The target was an acetyltransferase from Serratia, or possibly one domain of it. Its binding site was a largely hydrophobic stretch of β-sheet, bordered by loops and a little helix.

Target sequence: MKIVLINAATLPIYRAELAQLLTDAVTHGASVGYDTQIPHEDAESYFHSLRPALAKGELLLWIARDESGVIGTVQLALCQKPNGRNRAEVQKLLVHSRARRNGVGASVDEIAGKNGA

Starting minibinder, 67 residues: EDEAVRLLLRLIRRVIRRRFGVDEEIVNEVVRRIERGYRRAMKRGRDATFRLDFKNGKLTIKYTEKQ

Modelled complex:
Amino acid sequence: MKIVLINAATLPIYRAELAQLLTDAVTHGASVGYDTQIPHEDAESYFHSLRPALAKGELLLWIARDESGVIGTVQLALCQKPNGRNRAEVQKLLVHSRARRNGVGASVDEIAGKNGA
Amino acid sequence: EDEAVRLLLRLIRRVIRRRFGVDEEIVNEVVRRIERGYRRAMKRGRDATFRLDFKNGKLTIKYTEKQ
Repeated sequence: MKIVLINAATLPIYRAELAQLLTDAVTHGASVGYDTQIPHEDAESYFHSLRPALAKGELLLWIARDESGVIGTVQLALCQKPNGRNRAEVQKLLVHSRARRNGVGASVDEIAGKNGA
Repeated sequence: EDEAVRLLLRLIRRVIRRRFGVDEEIVNEVVRRIERGYRRAMKRGRDATFRLDFKNGKLTIKYTEKQ
């Protein structure tokens, strides 16, 4: 697993995968601030909209990648206003459902041992 | 817990420590509270935002929910 810092220039490389991660999170009820579903194109537009803040250093965006692609992300918003320079916000912390299921669900089934497979 | 979450928050820890000049104990508390709050929000399908305010060597953490 590798962690990559994304900036305005590199965001287009990962934007489609970030959109899939957000769509996965919305579909599986993760904490993302959307109702129930979001079209892939709307998710891409959301991440595209982050480019000005990334370019200004007002937002830091990391991804976690494995052999399957982008499986996690987090944003750190840095307030640049005079009275807010001591502030930061951590937001949009997402993990792909396949990364959650592989680590937890498989272990539970093996421990239960009901089928002996 | 999720390894991806731990690694991502480790980078958040590093940036906060260097940018705001807070000591290790404060940054460790930030990471613990964000991880706990995020896991709780994730189970409930809510968007969690953690507002951090670093003044005079003190930390204030406010949890907010957004749709």

The binder's first helix lay across target Ile3, Trp62, Val74 and Leu76, and its second helix met target Val90 and Leu93. Its first strand and the following loop paired, backbone to backbone, with target Val90, Ala88 and Asn86. All structures and binding outcomes here were computer predictions, not measurements.

Each step altered the running best, initially the starting design, and its swaps were carried forward only where stated.

## Step 1: M42D

Binder Met42, in the second helix, rested against target Ala30 and Arg100. The predicted interaction was essentially undisturbed by M42D. Asp42 formed a salt bridge with Arg100, which may have offset the lost packing.

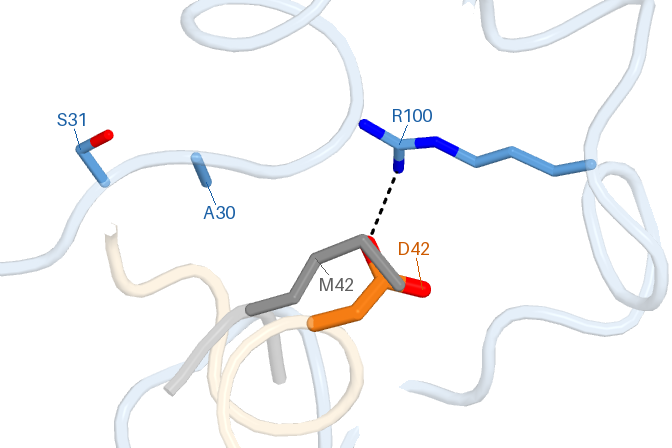
M42D, with the old side chain in gray, the new one in orange and target Ala30, Ser31 and Arg100 in blue. These views use one predicted model apiece and draw its polar contacts as dashes; the text follows the consensus of the predictions, so the two can differ.

## Step 2: R19F, L52E

Binder Arg19, in the first helix, touched target Leu78, while Leu52 paired with the backbone of target Ala88. The variant was predicted to bind far worse. It had no reliable placement, so contacts could not explain the loss, though a new charge may have unsettled the paired strand.

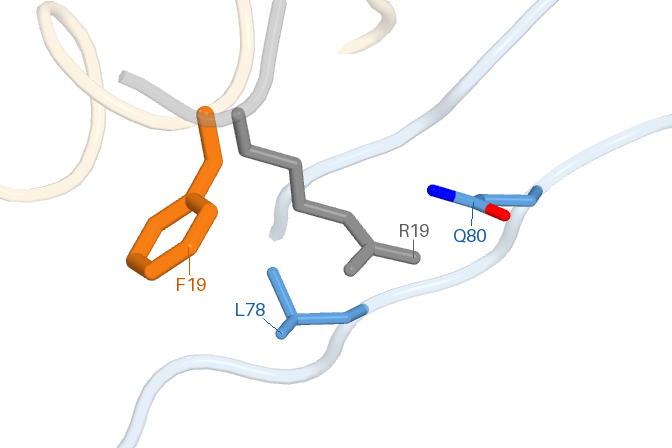
R19F beside target Leu78 and Gln80.

## Step 3: I12M

In the first helix, binder Ile12 sat against target Trp62, Val74 and Leu76. I12M left an about equally good binder in the prediction. Met12 exchanged Val74 for target Val90, suggesting that this hydrophobic patch accepted more than one shape.

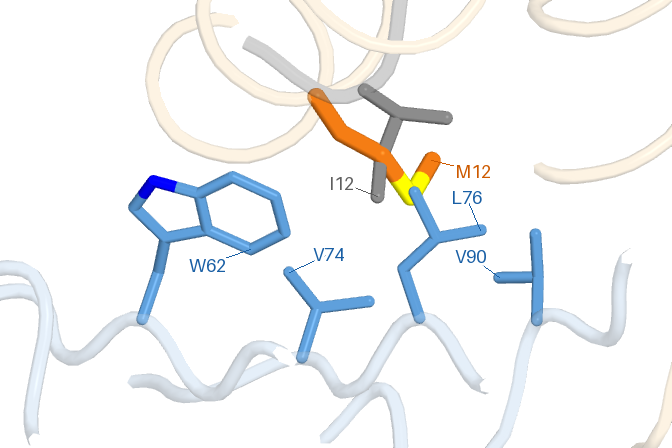
I12M among target Trp62, Val74, Leu76 and Val90.

## Step 4: L11V, I34T, F54E, K55F

On the binder's helices, Leu11 touched target Ile3 and Trp62, and Ile34 met target Val90. In its loop, Phe54 paired with target Asn86, which Lys55 grazed. In this variant, computed binding was weaker than in the running best. The first three positions kept their partners, and Phe55 reached target Asn83 and Arg85. The smaller Val11 and more polar Thr34 perhaps covered the hydrophobic surface less well.

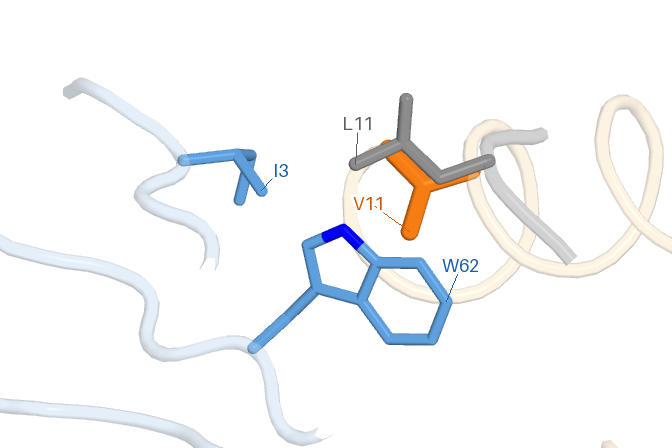
L11V against target Ile3 and Trp62.

## Step 5: L8E, Q67N

Binder Leu8, in the first helix, nestled among target Ile3, Ala64, Gly72, Thr73, Val74 and Leu93. The terminal Gln67 brushed target Gly33 and Asp35. Following these swaps, the modelled complex showed impaired binding. Glu8 hydrogen-bonded to the Thr73 backbone but packed only against Gly72 and Thr73, probably a poor exchange for hydrophobic burial.

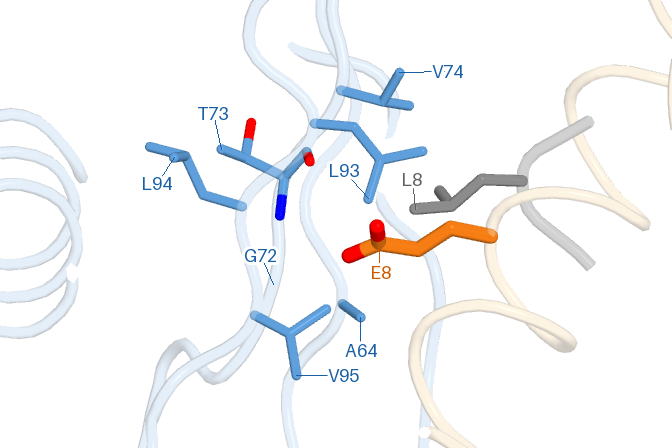
L8E near target Gly72, Thr73, Val74 and Leu93.

## Step 6: L8K, D47L, F54H, K55R

Binder Leu8 filled its hollow, Asp47 on the strand made a salt bridge with target Lys92, and Phe54 and Lys55 adjoined target Asn86. The predicted interaction was little affected by the swaps. The binder shifted, with Lys8 against target Leu93 and Val95, and Leu47 against target Ser31 and Val32. Lysine's long, flexible chain may have allowed packing without burying its charge.

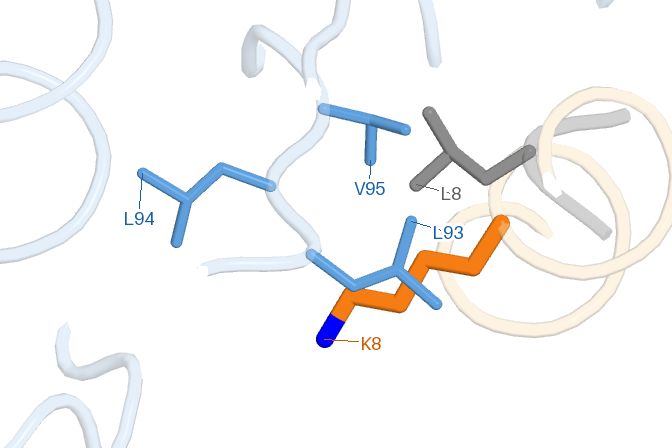
L8K near target Leu93, Leu94 and Val95, with the old binder laid onto the new pose.

## Step 7: V5R, I12R, A41V, D47N

Binder Val5 and Ala41 skimmed target Val95 and Ser31, respectively. Ile12 sat on the target's Trp62 patch, and Asp47 bridged to target Lys92. This variant was expected to bind far worse. No dependable pose emerged, and an arginine facing the hydrophobic patch was one plausible cause.

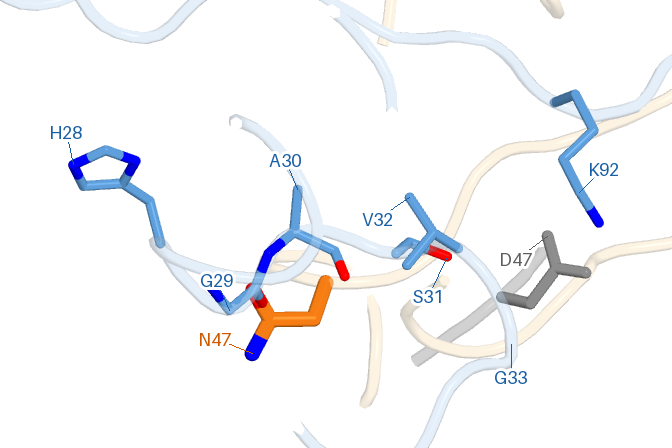
D47N near target Val32 and Lys92, with the variant laid onto the earlier pose.

## Step 8: L8V, R46Q

Binder Leu8 reached across to target Ala64, while loop residue Arg46 lightly touched target Ala30 through Val32. The swaps left a weaker predicted binder. Val8 retained only target Val74 and Leu93, so it was probably too short to fill the hollow.

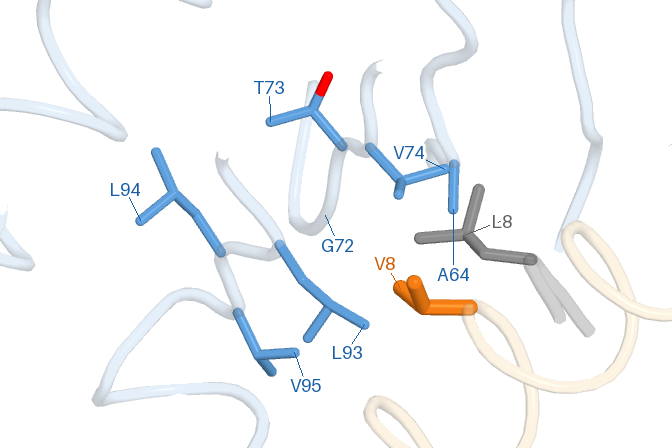
L8V near target Ala64, Val74 and Leu93.

## Step 9: F20Y, G45E, R51A, F54K

Binder Phe20, in the first helix, covered target Asn86 through Ala88, and Arg51 touched target Glu89. Gly45 and Phe54 made backbone bonds to target Gly29 and Asn86, respectively. In this variant, predicted binding was far weaker than in the running best. Without a trustworthy pose, no single swap could be blamed.

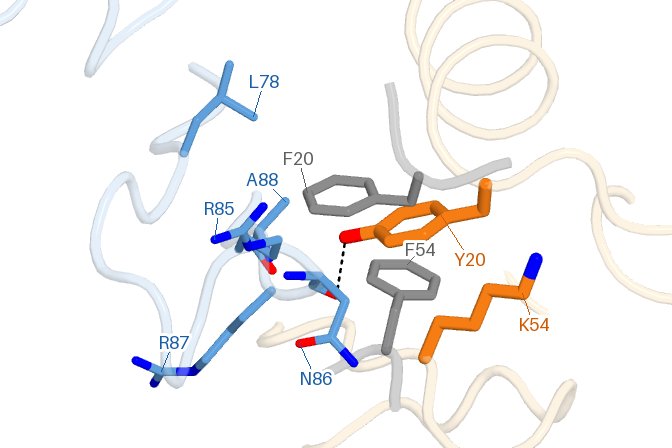
F20Y and F54K around target Leu78, Asn86, Arg87 and Ala88.

## Step 10: Y38M, A41R

In the second helix, binder Tyr38 leaned on target Leu93, and Ala41 grazed target Ser31. Following the swaps, computed binding declined. Met38 touched target Leu93 and Val95, and Arg41 hydrogen-bonded to the Leu93 backbone, so the contacts did not explain the decline.

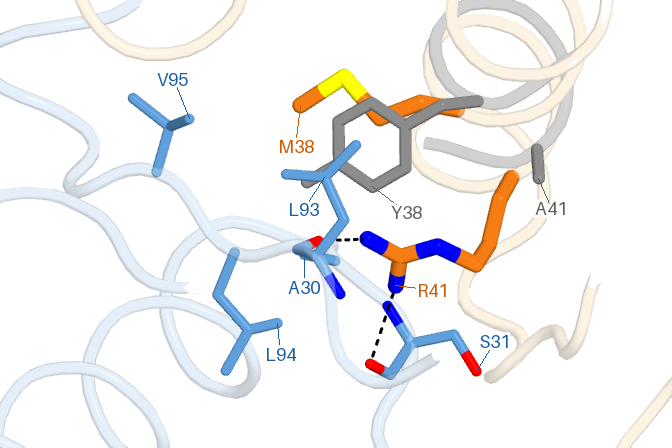
Y38M and A41R near target Ser31, Leu93 and Val95.

## Step 11: A4V

Early in the first helix, binder Ala4 touched target Met1 and Val95. Due to A4V, the predicted interaction was reinforced, and this design became the running best. Val4 kept the same partners, and its larger hydrophobic side chain probably filled the space between them better.

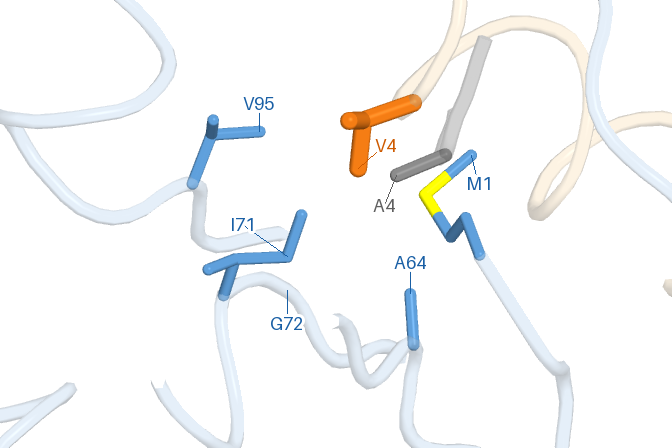
A4V beside target Met1 and Val95.

## Step 12: E3A, R10E, R19F, Q67N

Binder Arg10 formed a salt bridge with target Glu110, and Arg19 met target Leu78 and the Cys79 backbone. Binder Glu3 and Gln67 made only glancing contact. The variant was predicted to bind about equally well. Glu10 lost the bridge, while Phe19 spread over target Leu78, Gln80, Asn86 and Ala88, so gains and losses may have cancelled. This tolerance cast suspicion on L52E in step 2.

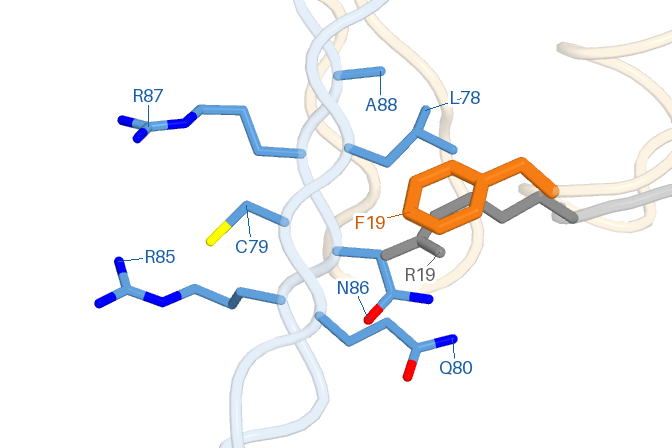
R19F among target Leu78, Gln80, Asn86 and Ala88.

## Step 13: D2N, L11M

Binder Asp2, just before the first helix, had no stable partner, and Leu11 lay on target Ile3 and Trp62. The pair of swaps left a stronger predicted binder, and both were carried forward. Asn2 hydrogen-bonded to the backbone of target Ala99, while Met11 kept leucine's partners. The new bond, methionine's flexible fit or both could have helped.

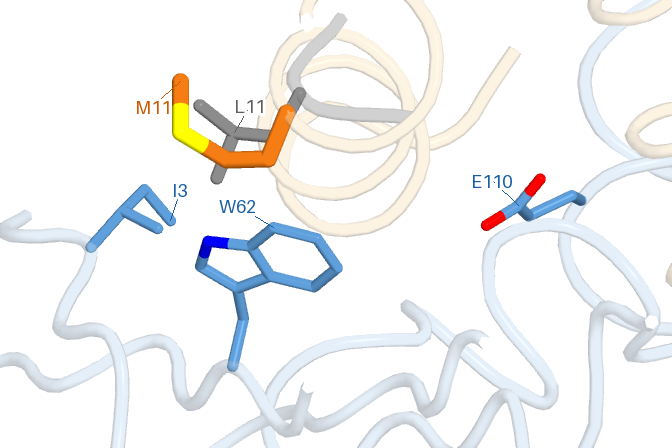
L11M near target Ile3, Trp62 and Glu110.

## Step 14: V4P, L8P, Y38R, F50Y

Binder Val4 touched target Met1 and Val95, and Leu8 occupied its hollow. Tyr38 met target Leu93, and Phe50 paired with target Val90. In this variant, modelled binding was much weaker than in the running best. The pose moved and binder Asn2 lost its bond, although Arg38 and Tyr50 kept their partners. Proline cannot donate a backbone hydrogen bond, so the two prolines probably distorted the first helix.

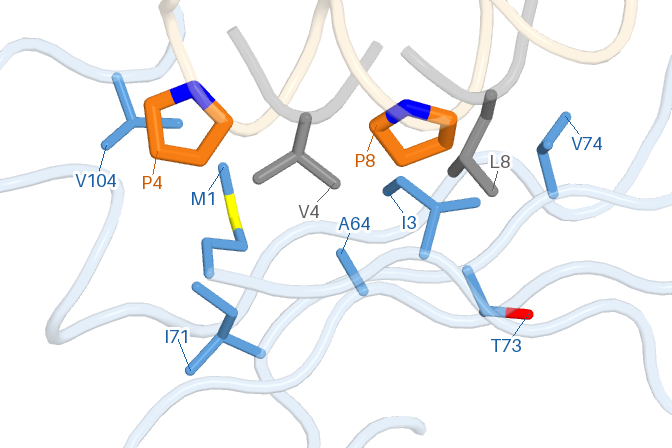
L8P and V4P near target Met1, Ile3, Ala64 and Val74.

## Step 15: R51E, L52H

On the strand, binder Arg51 now formed a salt bridge with target Glu89, and Leu52 paired with target Ala88. Following the swaps, predicted binding was severely impaired. Neither new residue held a contact, and the binder shifted so that its Lys58 paired with target Asn86 and Ala88. Repulsion from Glu89 or loss of the hydrophobic leucine may have dislodged the strand.

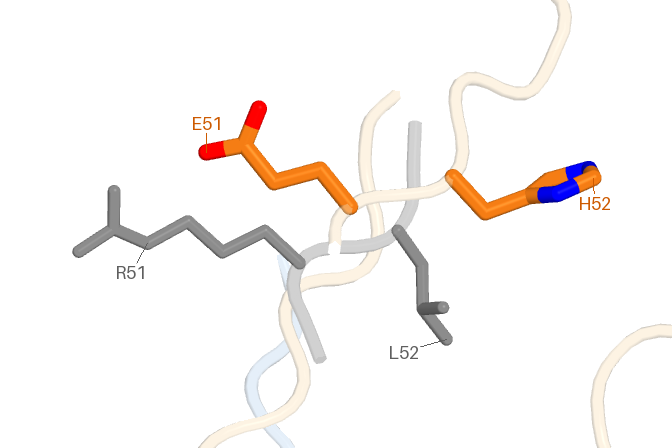
L52H and R51E, with the old binder laid onto the new pose and no target residue close enough to draw.

## Step 16: N2L, L8I

Binder Asn2 bonded to target Ala99, and Leu8 reached target Ile3 and Trp62 from its hollow. Due to these swaps, the computed interaction was undermined. Leu2 lost the bond, and Ile8 gave up Ile3 and Trp62 while gaining target Leu93. Either the missing amide or isoleucine's different branching could have been responsible.

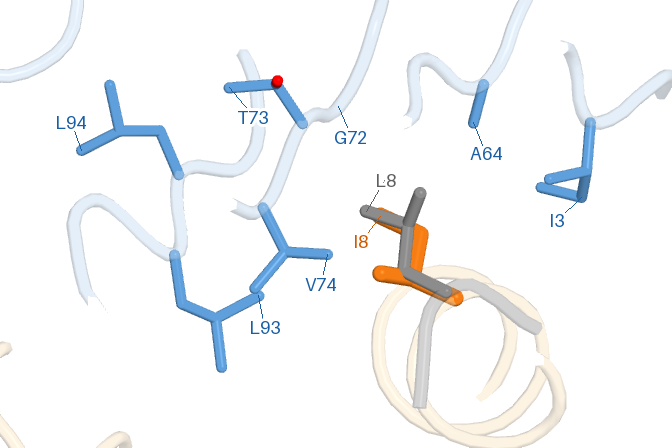
L8I among target Ile3, Ala64, Val74 and Leu93.

## Step 17: V4R, V5A, R19I, L52Y

Binder Val4 met target Met1 and Val95, with Val5 brushing the latter. Arg19 engaged target Leu78 and Cys79, and Leu52 paired with target Ala88. The variant bound far worse in the prediction and could not be placed reliably. Charge at position 4 or bulk at position 52 were possible causes.

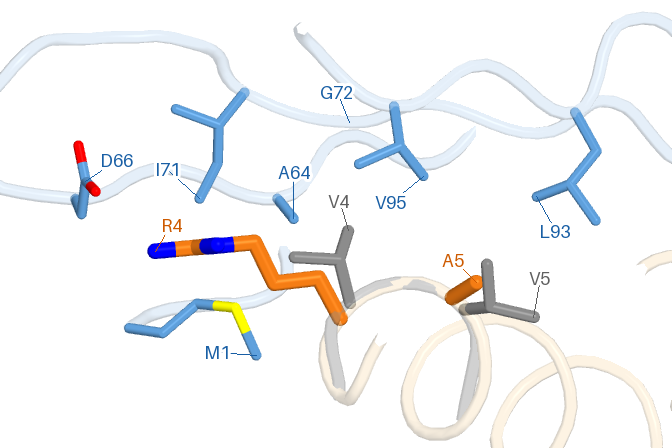
V4R and V5A near target Met1, Leu93 and Val95.

## Step 18: E1S, I12V, V15A, D47M

Binder Glu1 had no lasting contact, Ile12 and Val15 shared target Trp62 and Leu76, and Asp47 bridged to target Lys92. These swaps left a stronger predicted binder, which became the running best. The smaller Val12 and Ala15 stayed on Trp62, Met47 settled against target Leu94, and Ser1 remained free. Binder Arg19 gained a hydrogen bond to target Gln80, and Phe20 reached target Leu78. Smaller side chains may have let the helix sit closer, but no swap was isolated.

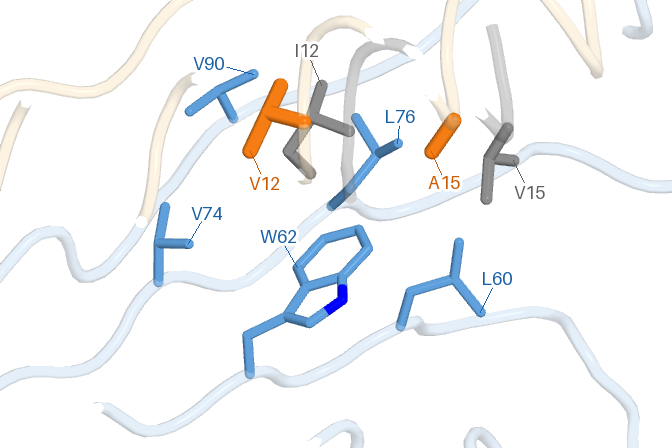
I12V and V15A facing target Trp62, Val74 and Leu76.

## Step 19: Y38E, G45N, F50Y, R51M

Binder Tyr38 touched target Leu93, Gly45 skimmed target Gly29, Phe50 paired with target Val90, and Arg51 bridged to target Glu89. In this variant, computed binding was about as strong as in the running best. Glu38 and Tyr50 kept their partners, and Met51 still touched Glu89. Asn45 hydrogen-bonded to the Gly29 backbone, perhaps compensating for the lost salt bridge.

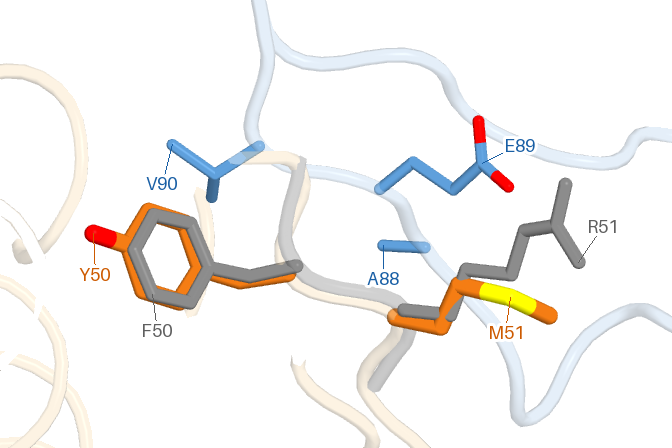
F50Y and R51M alongside target Ala88, Glu89 and Val90.

## The design and its interface

The overall best came from step 18 and carried E1S, D2N, A4V, L11M, I12V, V15A and D47M. Its predicted binding was far better than that of the start.

Final sequence: SNEVVRLLLRMVRRAIRRRFGVDEEIVNEVVRRIERGYRRAMKRGRMATFRLDFKNGKLTIKYTEKQ

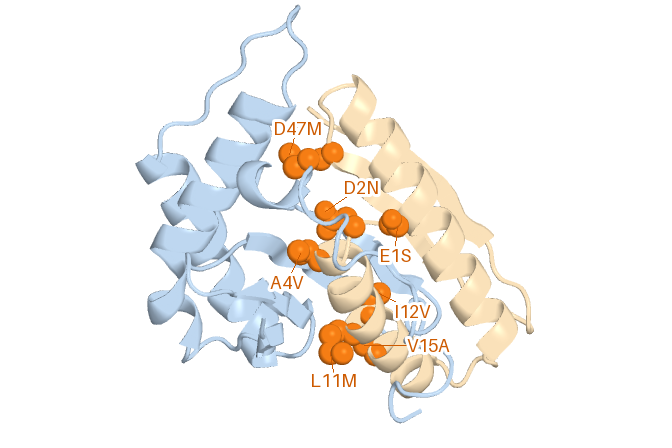
The final complex, with the target in pale blue, the binder in pale orange and side chains that differ from the start as orange spheres.

The predictions favored a well-fitted hydrophobic face on the binder's first helix. Valine at position 4, against target Met1 and Val95, gave the only gain traceable to one swap. No variant replacing binder Leu8 improved, although one with lysine held level in a shifted pose. Binder Met11, Val12 and Ala15 suited the surface around target Trp62, so bigger was not always better. At the edges, the favored designs had a hydrogen-bonding Asn2 by target Ala99, Arg19 and aromatic Phe20 by target Leu78, and hydrophobic Met47 on target Leu94.

The predictions also favored keeping the backbone pairing of binder positions 50, 52 and 54 with target Val90, Ala88 and Asn86, whereas individual salt bridges appeared replaceable. Although the evidence came from combined swaps, it argued against prolines in the first helix, arginine at positions 4 or 12, acidic or β-branched residues at position 8, and replacing Leu52 with a charged, polar or bulkier side chain.